Interviewer: A tryptophan on a helix stands out at this site. The target is a RusA family crossover junction endodeoxyribonuclease from Polycladomyces, possibly just one domain, and the binder is a nanobody.

The target sequence is: MNRFTFTVAGRCVPAPRMTYRGKRSPKVLRYMSYRHDVAWAAKAAKVPRFDGPVAVKMDIYLLKYGKEGDIDNMQKIILDALNGIAWSDDRQVAEIHARKHYVTTPQKEQVQVTVTKYTPEKEVATG

The starting nanobody is: QVQLQESGGGLVQPGGSLRLSCAASGTDLSTRYMGWYRQAPGKERELVASIGPDGSTLYAESVEGRFTISRDNVKNTLYLQMNSLKPEDTAMYYCRDVITNSWGQGTQVTVSS

Backbone model:
Amino acid sequence: MNRFTFTVAGRCVPAPRMTYRGKRSPKVLRYMSYRHDVAWAAKAAKVPRFDGPVAVKMDIYLLKYGKEGDIDNMQKIILDALNGIAWSDDRQVAEIHARKHYVTTPQKEQVQVTVTKYTPEKEVATG
Amino acid sequence: QVQLQESGGGLVQPGGSLRLSCAASGTDLSTRYMGWYRQAPGKERELVASIGPDGSTLYAESVEGRFTISRDNVKNTLYLQMNSLKPEDTAMYYCRDVITNSWGQGTQVTVSS
């Protein structure tokens, strides 16, 4: 009910720097393709639109080769894809946890995403 | 266990049309998130169009208004109708069950000027 996990197959595509003239570049096209994959995986897992704060956990599985991009750019594509699906306002994202894991074959590259209701820290009782 | 078989590719002139088919076995397409992807020589594989179980669709900007994804649940077949074809549409086209990451073998589409 308050916790949803899904997997996106393939190598995570870091968010590129986007310009008006760059919208058709191969880098931007790969980004948009992966973003669609994330959105479909979330819908298939029946991730609801949360009304309140959420926490997002991302386990990113990569082959260790070439330029892989920074973890913050990888988390950005996941968050971009979930905006409008799991939440309506980016300010609802109260906690983000992202971790890289290295795998041995391209077929094992994936991202596991968990979206949960964020429970705010309780106020300290004075009594 | 899921098997996907594309057909319908070929050589076509700019402005022409083709309809790609993807016959599925081992799954019921009416319940799946399905997509068409393409890969041009020397390029990464990219999404062309996708369709969910509720019939909702998404299209790459480059093909919107020209391509139509559809599904025949009786024949268990996914389609891609491609109109107003351009040389930049030349690629190997694949159908895919997005969630299980199951791919067909691909069908070549060549649009020559």
């Amino acid at each position: 009910m308050n916790r949803f996990t899904f997997t996106v197959a393939g190598r995570c595509v870091p968010a590129p720097r986007m310009t008006y003239r760059g919208k058709r570049s191969p880098k931007v096209l790969r980004y948009m393709s992966y973003r669609h994959d994330v959105a479909w995986a979330a819908k298939a897992a029946k991730v609801p639109r949360f009304d309140g704060p959420v926490a997002v956990k991302m386990d990113i599985y990569l082959l260790k080769y070439g330029k892989e991009g920074d973890i913050d750019n990888m988390q950005k594509i996941i968050l971009d894809a979930l905006n409008g699906i799991a939440w309506s306002d980016d300010r609802q994202v109260a906690e983000i946890h992202a971790r890289k894991h290295y795998v041995t074959t391209p077929q094992k590259e994936q991202v596991q995403v968990t979206v949960t209701k964020y429970t705010p820290e309780k106020e300290v009782a004075t009594g | 266990q899921v098997q996907l078989q594309e057909s319908g590719g070929g050589l076509v002139q700019p402005g022409g049309s083709l309809r790609l088919s993807c016959a599925a076995s081992g799954t019921d397409l009416s319940t799946r998130y399905m997509g068409w992807y393409r890969q041009a020589p020397g390029k990464e594989r990219e999404l062309v169009a996708s369709i969910g179980p509720d019939g909702s669709t998404l299209y790459a900007e480059s093909v919107e208004g020209r391509f139509t994804i559809s599904r025949d649940n009786v024949k268990n077949t996914l389609y891609l109708q491609m109109n107003s074809l351009k040389p930049e549409d030349t690629a190997m086209y694949y159908c895919r069950d997005v969630i299980t990451n199951s791919w067909g073998q691909g069908t070549q589409v060549t649009v020559s000027s």

How do they meet?

Designer: Every structure and binding effect here is computed, not measured. Numbering runs sequentially along each chain, without an antibody scheme. That tryptophan, Trp40, shares its helical face with Ser33, His36, Asp37, Ala41, Lys43 and Ala44. The binder brings CDR1, CDR2, CDR3 and framework residues against it, with its Arg96 forming a salt bridge to Asp37.

Interviewer: Would a mutant with I51L, G52E and I99V be preferred over the start?

Designer: No, the start is predicted to bind far better. The binder's Ile51 and Gly52 in CDR2 only graze Trp40, while Ile99 in CDR3 rests on Ala41 and Ala44. The mutant has no reliable pose, and no single edit can be blamed.

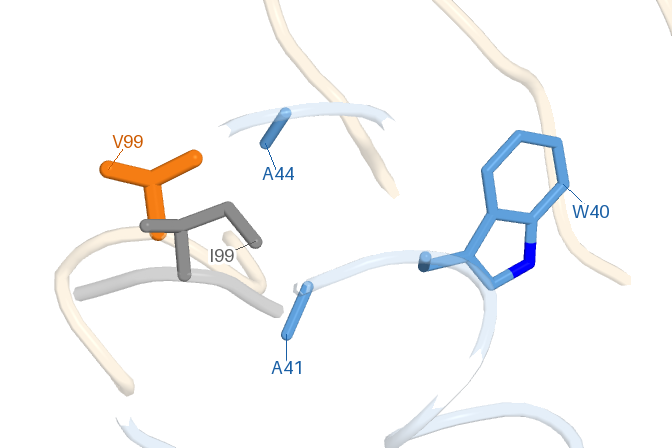
I99V overlaid on the earlier pose near Trp40, Ala41 and Ala44, with the old side chain gray, the new orange and target residues blue. The close-ups each come from a single predicted structure, whose polar contacts are dashed; the discussion ignores those that don't recur across predictions.

Interviewer: How do Y33M and G52L alter recognition?

Designer: Predicted recognition worsens sharply, with no convincing placement. The binder's Tyr33 in CDR1 lies against Trp40, Lys43 and Ala44 and hydrogen-bonds to the Lys43 backbone. Losing that ring could hurt, as could crowding Trp40 with leucine.

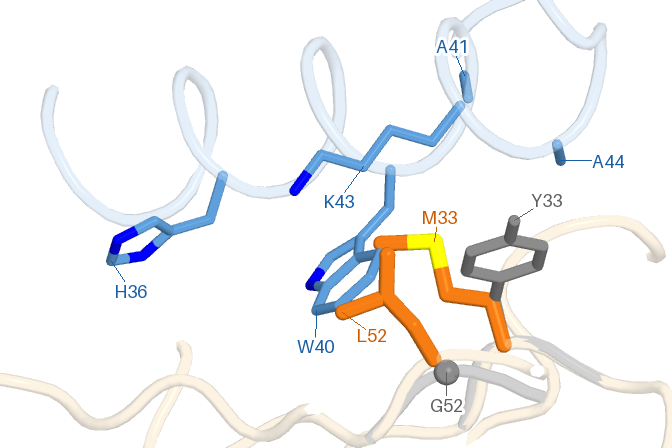
Y33M and G52L overlaid on the earlier pose near Trp40, Lys43 and Ala44.

Interviewer: Would M34I give a firmer hold?

Designer: No, the predicted hold is about the same. Neither side chain at this CDR1 position keeps contact with the target. The start remains the current lead.

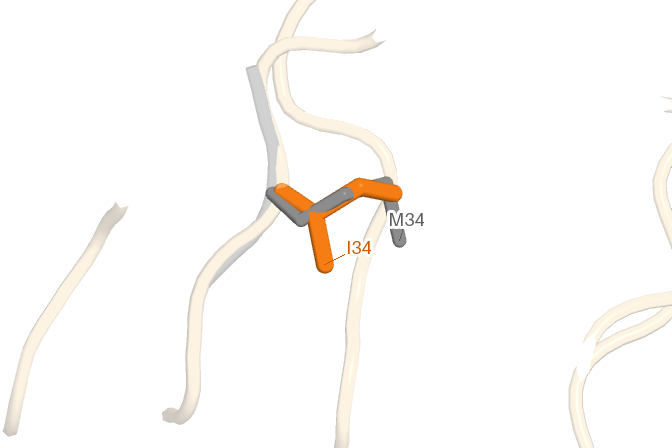
M34I, with no target residue close enough to draw.

Interviewer: Is a mutant with G52W, Y59L and I99V preferred?

Designer: No, the current lead is expected to bind far better. The binder's Tyr59 in CDR2 has no lasting contact to lose. Tryptophan may crowd Trp40, or valine may cover the target's alanines less well, but the mutant yields no dependable pose to check.

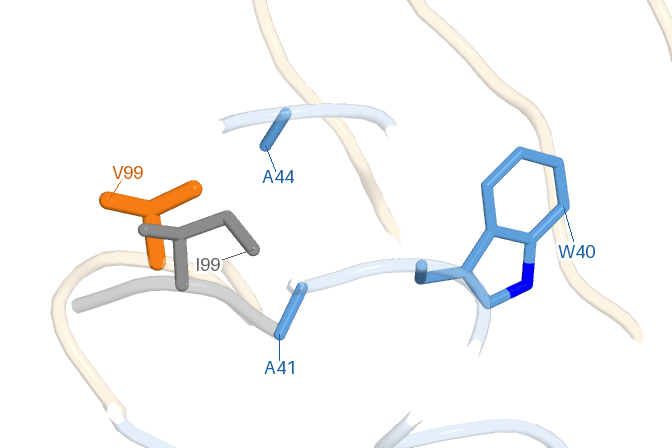
I99V overlaid on the earlier pose beside Trp40, Ala41 and Ala44.

Interviewer: What do S50T, I51L and G52A do to recognition?

Designer: It improves in the prediction, and this becomes the current lead. In CDR2, Ser50 hydrogen-bonds to Trp40, whereas Thr50 bonds to His36 and touches both rings. Ala52 now sits against Trp40, while Leu51 still only brushes it. The added methyl groups plausibly fill space beside the rings, though the edits share the credit. The binder's Tyr37 loses its hydrogen bond to Asp37.

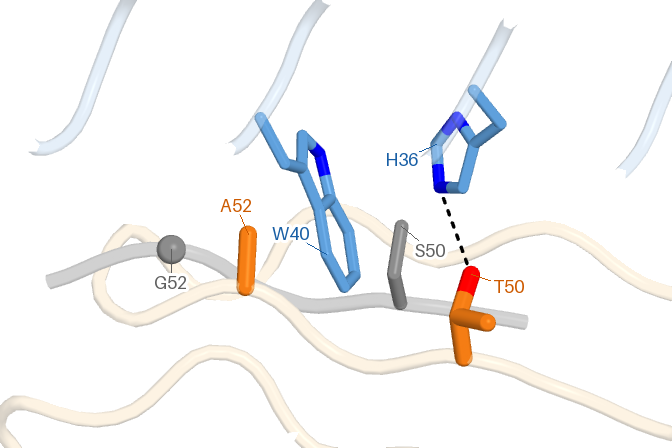
S50T and G52A beside His36 and Trp40.

Interviewer: With Y33P, would the binder hold on more firmly?

Designer: No, far less firmly, by prediction, and without a settled pose. Tyr33 covers Trp40 and Ala44 in the current lead. Proline lacks that reach and may also distort the binder's backbone.

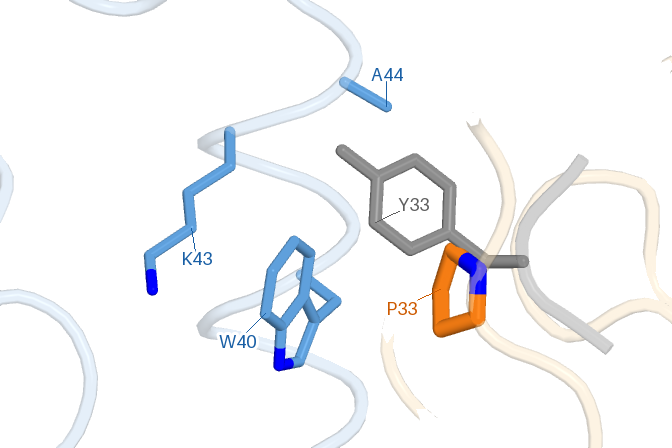
Y33P near Trp40, Lys43 and Ala44.

Interviewer: Would V98M be preferred?

Designer: No, the current lead is computed to bind far better. The binder's Val98 in CDR3 nestles against Asp37 and Trp40. Methionine leaves no trustworthy pose, suggesting that a longer chain doesn't fit there.

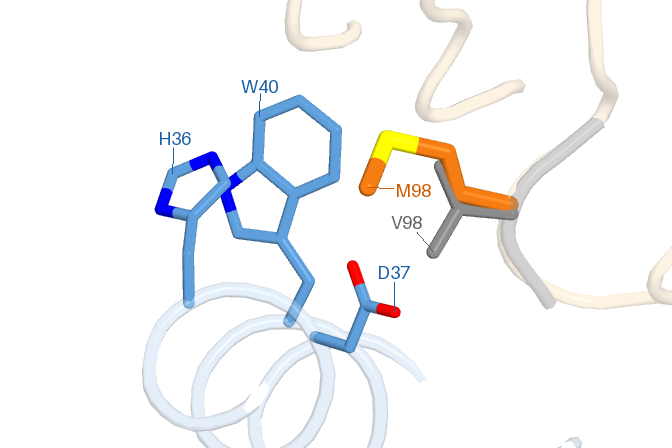
V98M overlaid on the earlier pose near His36, Asp37 and Trp40.

Interviewer: How does recognition respond to Y33F with A52R?

Designer: It is predicted to worsen greatly, leaving the placement uncertain. Both original residues touch Trp40. Phenylalanine keeps the ring but drops the hydroxyl, while arginine adds bulk and positive charge to a face already bearing Lys43. Either could be responsible.

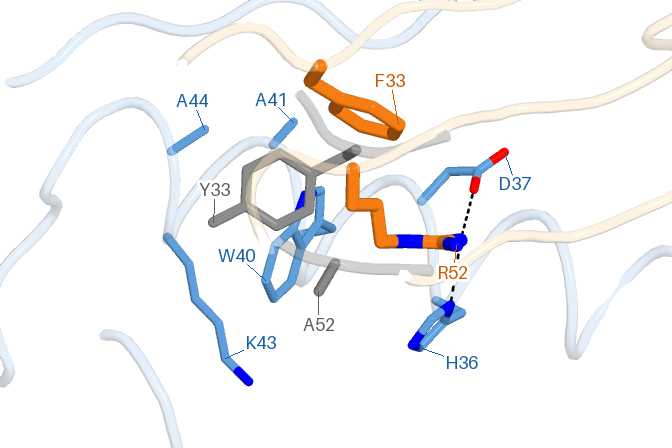
Y33F and A52R near His36, Trp40, Lys43 and Ala44.

Interviewer: Do Y33P and I99R tighten the hold?

Designer: No, the modelled hold is far weaker, with no clear pose. Both edits replace binder residues covering Ala44. Arginine seems ill suited to a nonpolar patch, but proline alone already causes a large drop.

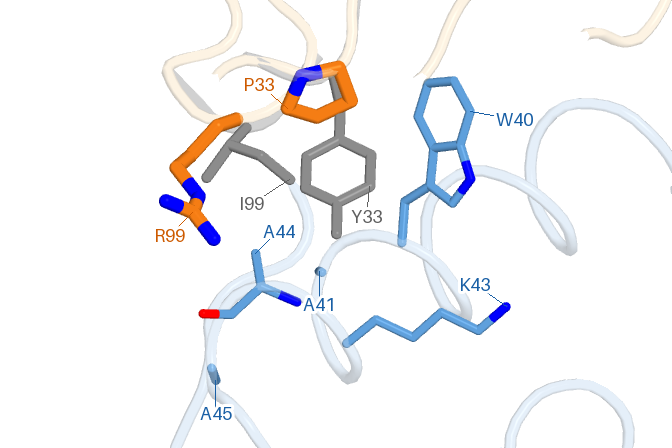
I99R and Y33P overlaid on the earlier pose near Trp40, Ala41 and Ala44.

Interviewer: Is a mutant with Y33F, T50S and N101H preferred?

Designer: No, predictions strongly favor the current lead. The edits alter Tyr33 and Thr50, both against Trp40, and Asn101 in CDR3, which touches the target's Ala9 on a strand. With no credible pose, their effects can't be separated.

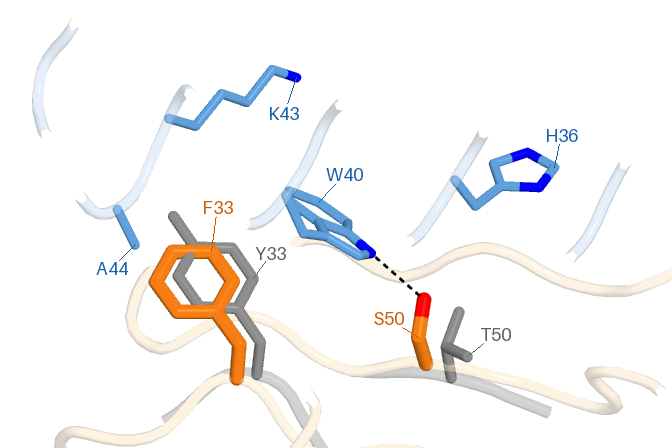
Y33F and T50S near His36, Trp40, Lys43 and Ala44.

Interviewer: How does S56E affect recognition?

Designer: Predicted recognition improves. The binder's Ser56 in CDR2 makes no consistent contact, but the longer, negatively charged glutamate forms a salt bridge with the target's Lys43. As the only edit, it earns the credit and joins the current lead.

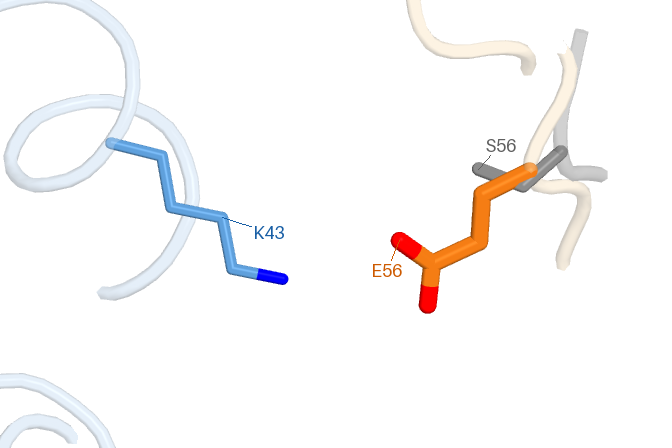
S56E beside Lys43.

Interviewer: Would T50S with I99Y hold more firmly?

Designer: No, it is expected to hold far less firmly, and no reliable pose emerges. Serine drops Thr50's methyl beside His36 and Trp40, and tyrosine may be too large for Ile99's place on Ala41 and Ala44. Neither is isolated.

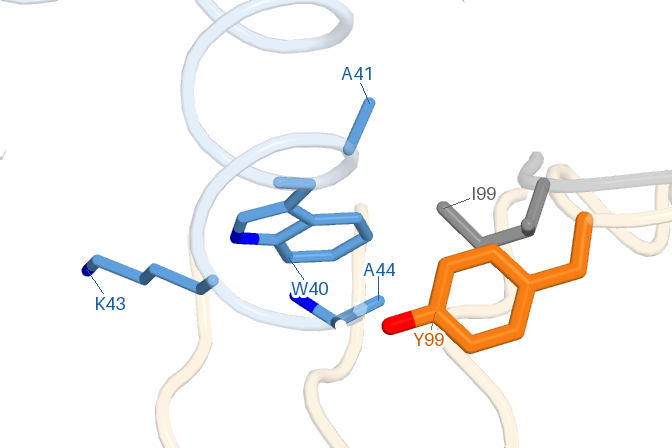
I99Y overlaid on the earlier pose near Trp40, Ala41 and Ala44.

Interviewer: Would R32L with T50G be preferred?

Designer: Yes, it is predicted to bind better and becomes the current lead. Position 32 in CDR1 has no stable contact with either side chain. Gly50 gives up threonine's bond to His36 and hardly reaches Trp40, but the binder's Leu58 in CDR2 now settles on that tryptophan. Glycine may make room for it, although R32L could contribute indirectly.

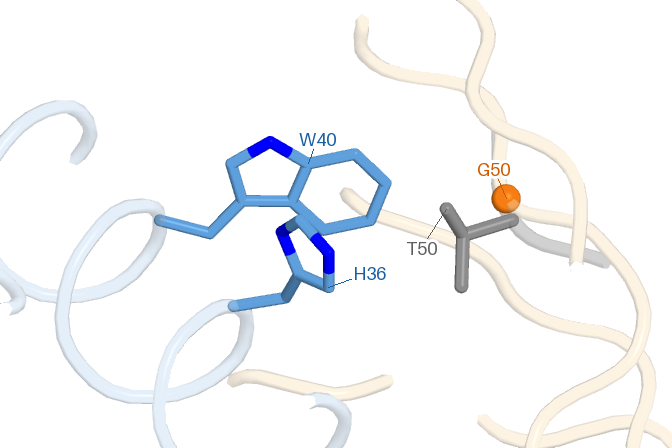
T50G beside His36 and Trp40.

Interviewer: What does Y33K do to recognition?

Designer: The computed recognition is far worse, with no definite placement. Lysine takes Tyr33's flat ring away from Trp40 and Ala44, and its charge may be unwelcome near the target's Lys43.

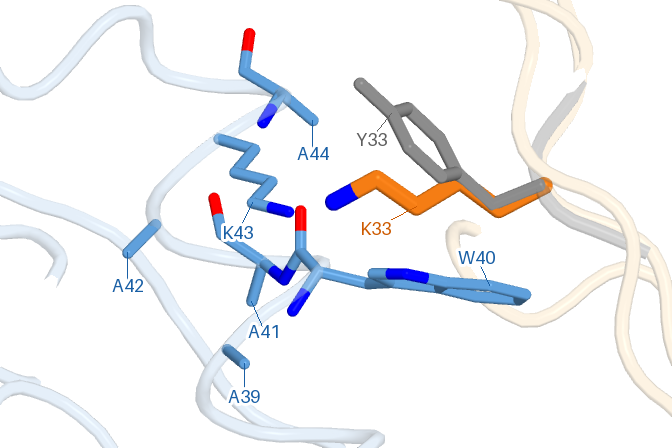
Y33K overlaid on the earlier pose near Trp40, Lys43 and Ala44.

Interviewer: Do L51E and L58T make the hold firmer?

Designer: No, it is predicted to be less firm. Glu51 skims Trp40 just as leucine does. Leu58 spans His36 and Trp40, but the shorter Thr58 keeps only His36. The binder's Tyr37 and Leu47 backbone regain hydrogen bonds to Asp37 and Ser33, respectively, apparently without compensating. Lost cover on Trp40 is a likely cause, though the new charge may matter too.

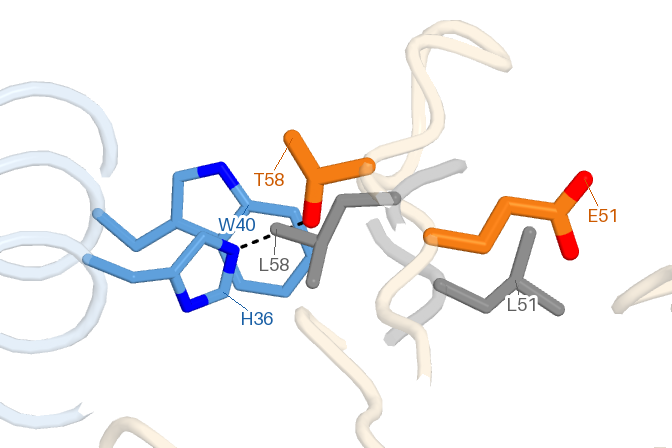
L58T and L51E near His36 and Trp40.

Interviewer: Is a mutant with G50M and L58M preferred?

Designer: No, the current lead is predicted to bind far better. Met50 reaches His36 and Trp40, where glycine contributes little, but Met58 retains only His36. Perhaps Met50 crowds its neighbour off the tryptophan. The contacts alone don't explain so large a drop.

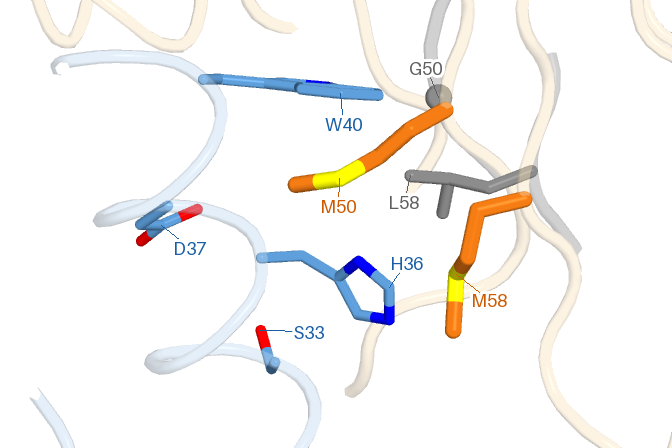
L58M and G50M near Ser33, His36, Asp37 and Trp40.

Interviewer: Which design comes out best overall?

Designer: The one carrying R32L, S50G, I51L, G52A and S56E. It is predicted to bind far better than the start, with moderate confidence in its interface.

Its sequence is: QVQLQESGGGLVQPGGSLRLSCAASGTDLSTLYMGWYRQAPGKERELVAGLAPDGETLYAESVEGRFTISRDNVKNTLYLQMNSLKPEDTAMYYCRDVITNSWGQGTQVTVSS

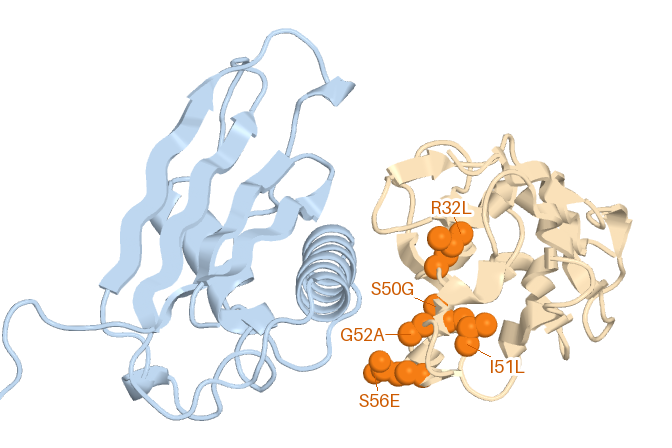
The final complex, with the target pale blue, the binder pale orange and side chains differing from the start as orange spheres.

Interviewer: So what does this target want from a binder?

Designer: The predictions favor close, largely nonpolar cover of Trp40, supplied by the binder's Tyr33, Ala52, Leu58 and Val98. They favor tyrosine at 33, a compact branched residue at 98, and small residues at 50 and 52, with Gly50 apparently leaving space for Leu58. Ile99 covers the target's Ala41 and Ala44, and every replacement fares badly, though always alongside other edits.

Around that core, the favored design pairs opposite charges: binder Glu56 with target Lys43, Arg96 with Asp37, and framework Glu44 with Arg30. Only the first is tested by an edit. The binder's Leu47 and Asn101 add contacts with Ser33 and Ala9.

The predictions argue against proline or lysine at binder position 33 and methionine at 98. Less certainly, they disfavor bulk at 50 or 52, and trading Leu58's contact with Trp40 for hydrogen bonds elsewhere.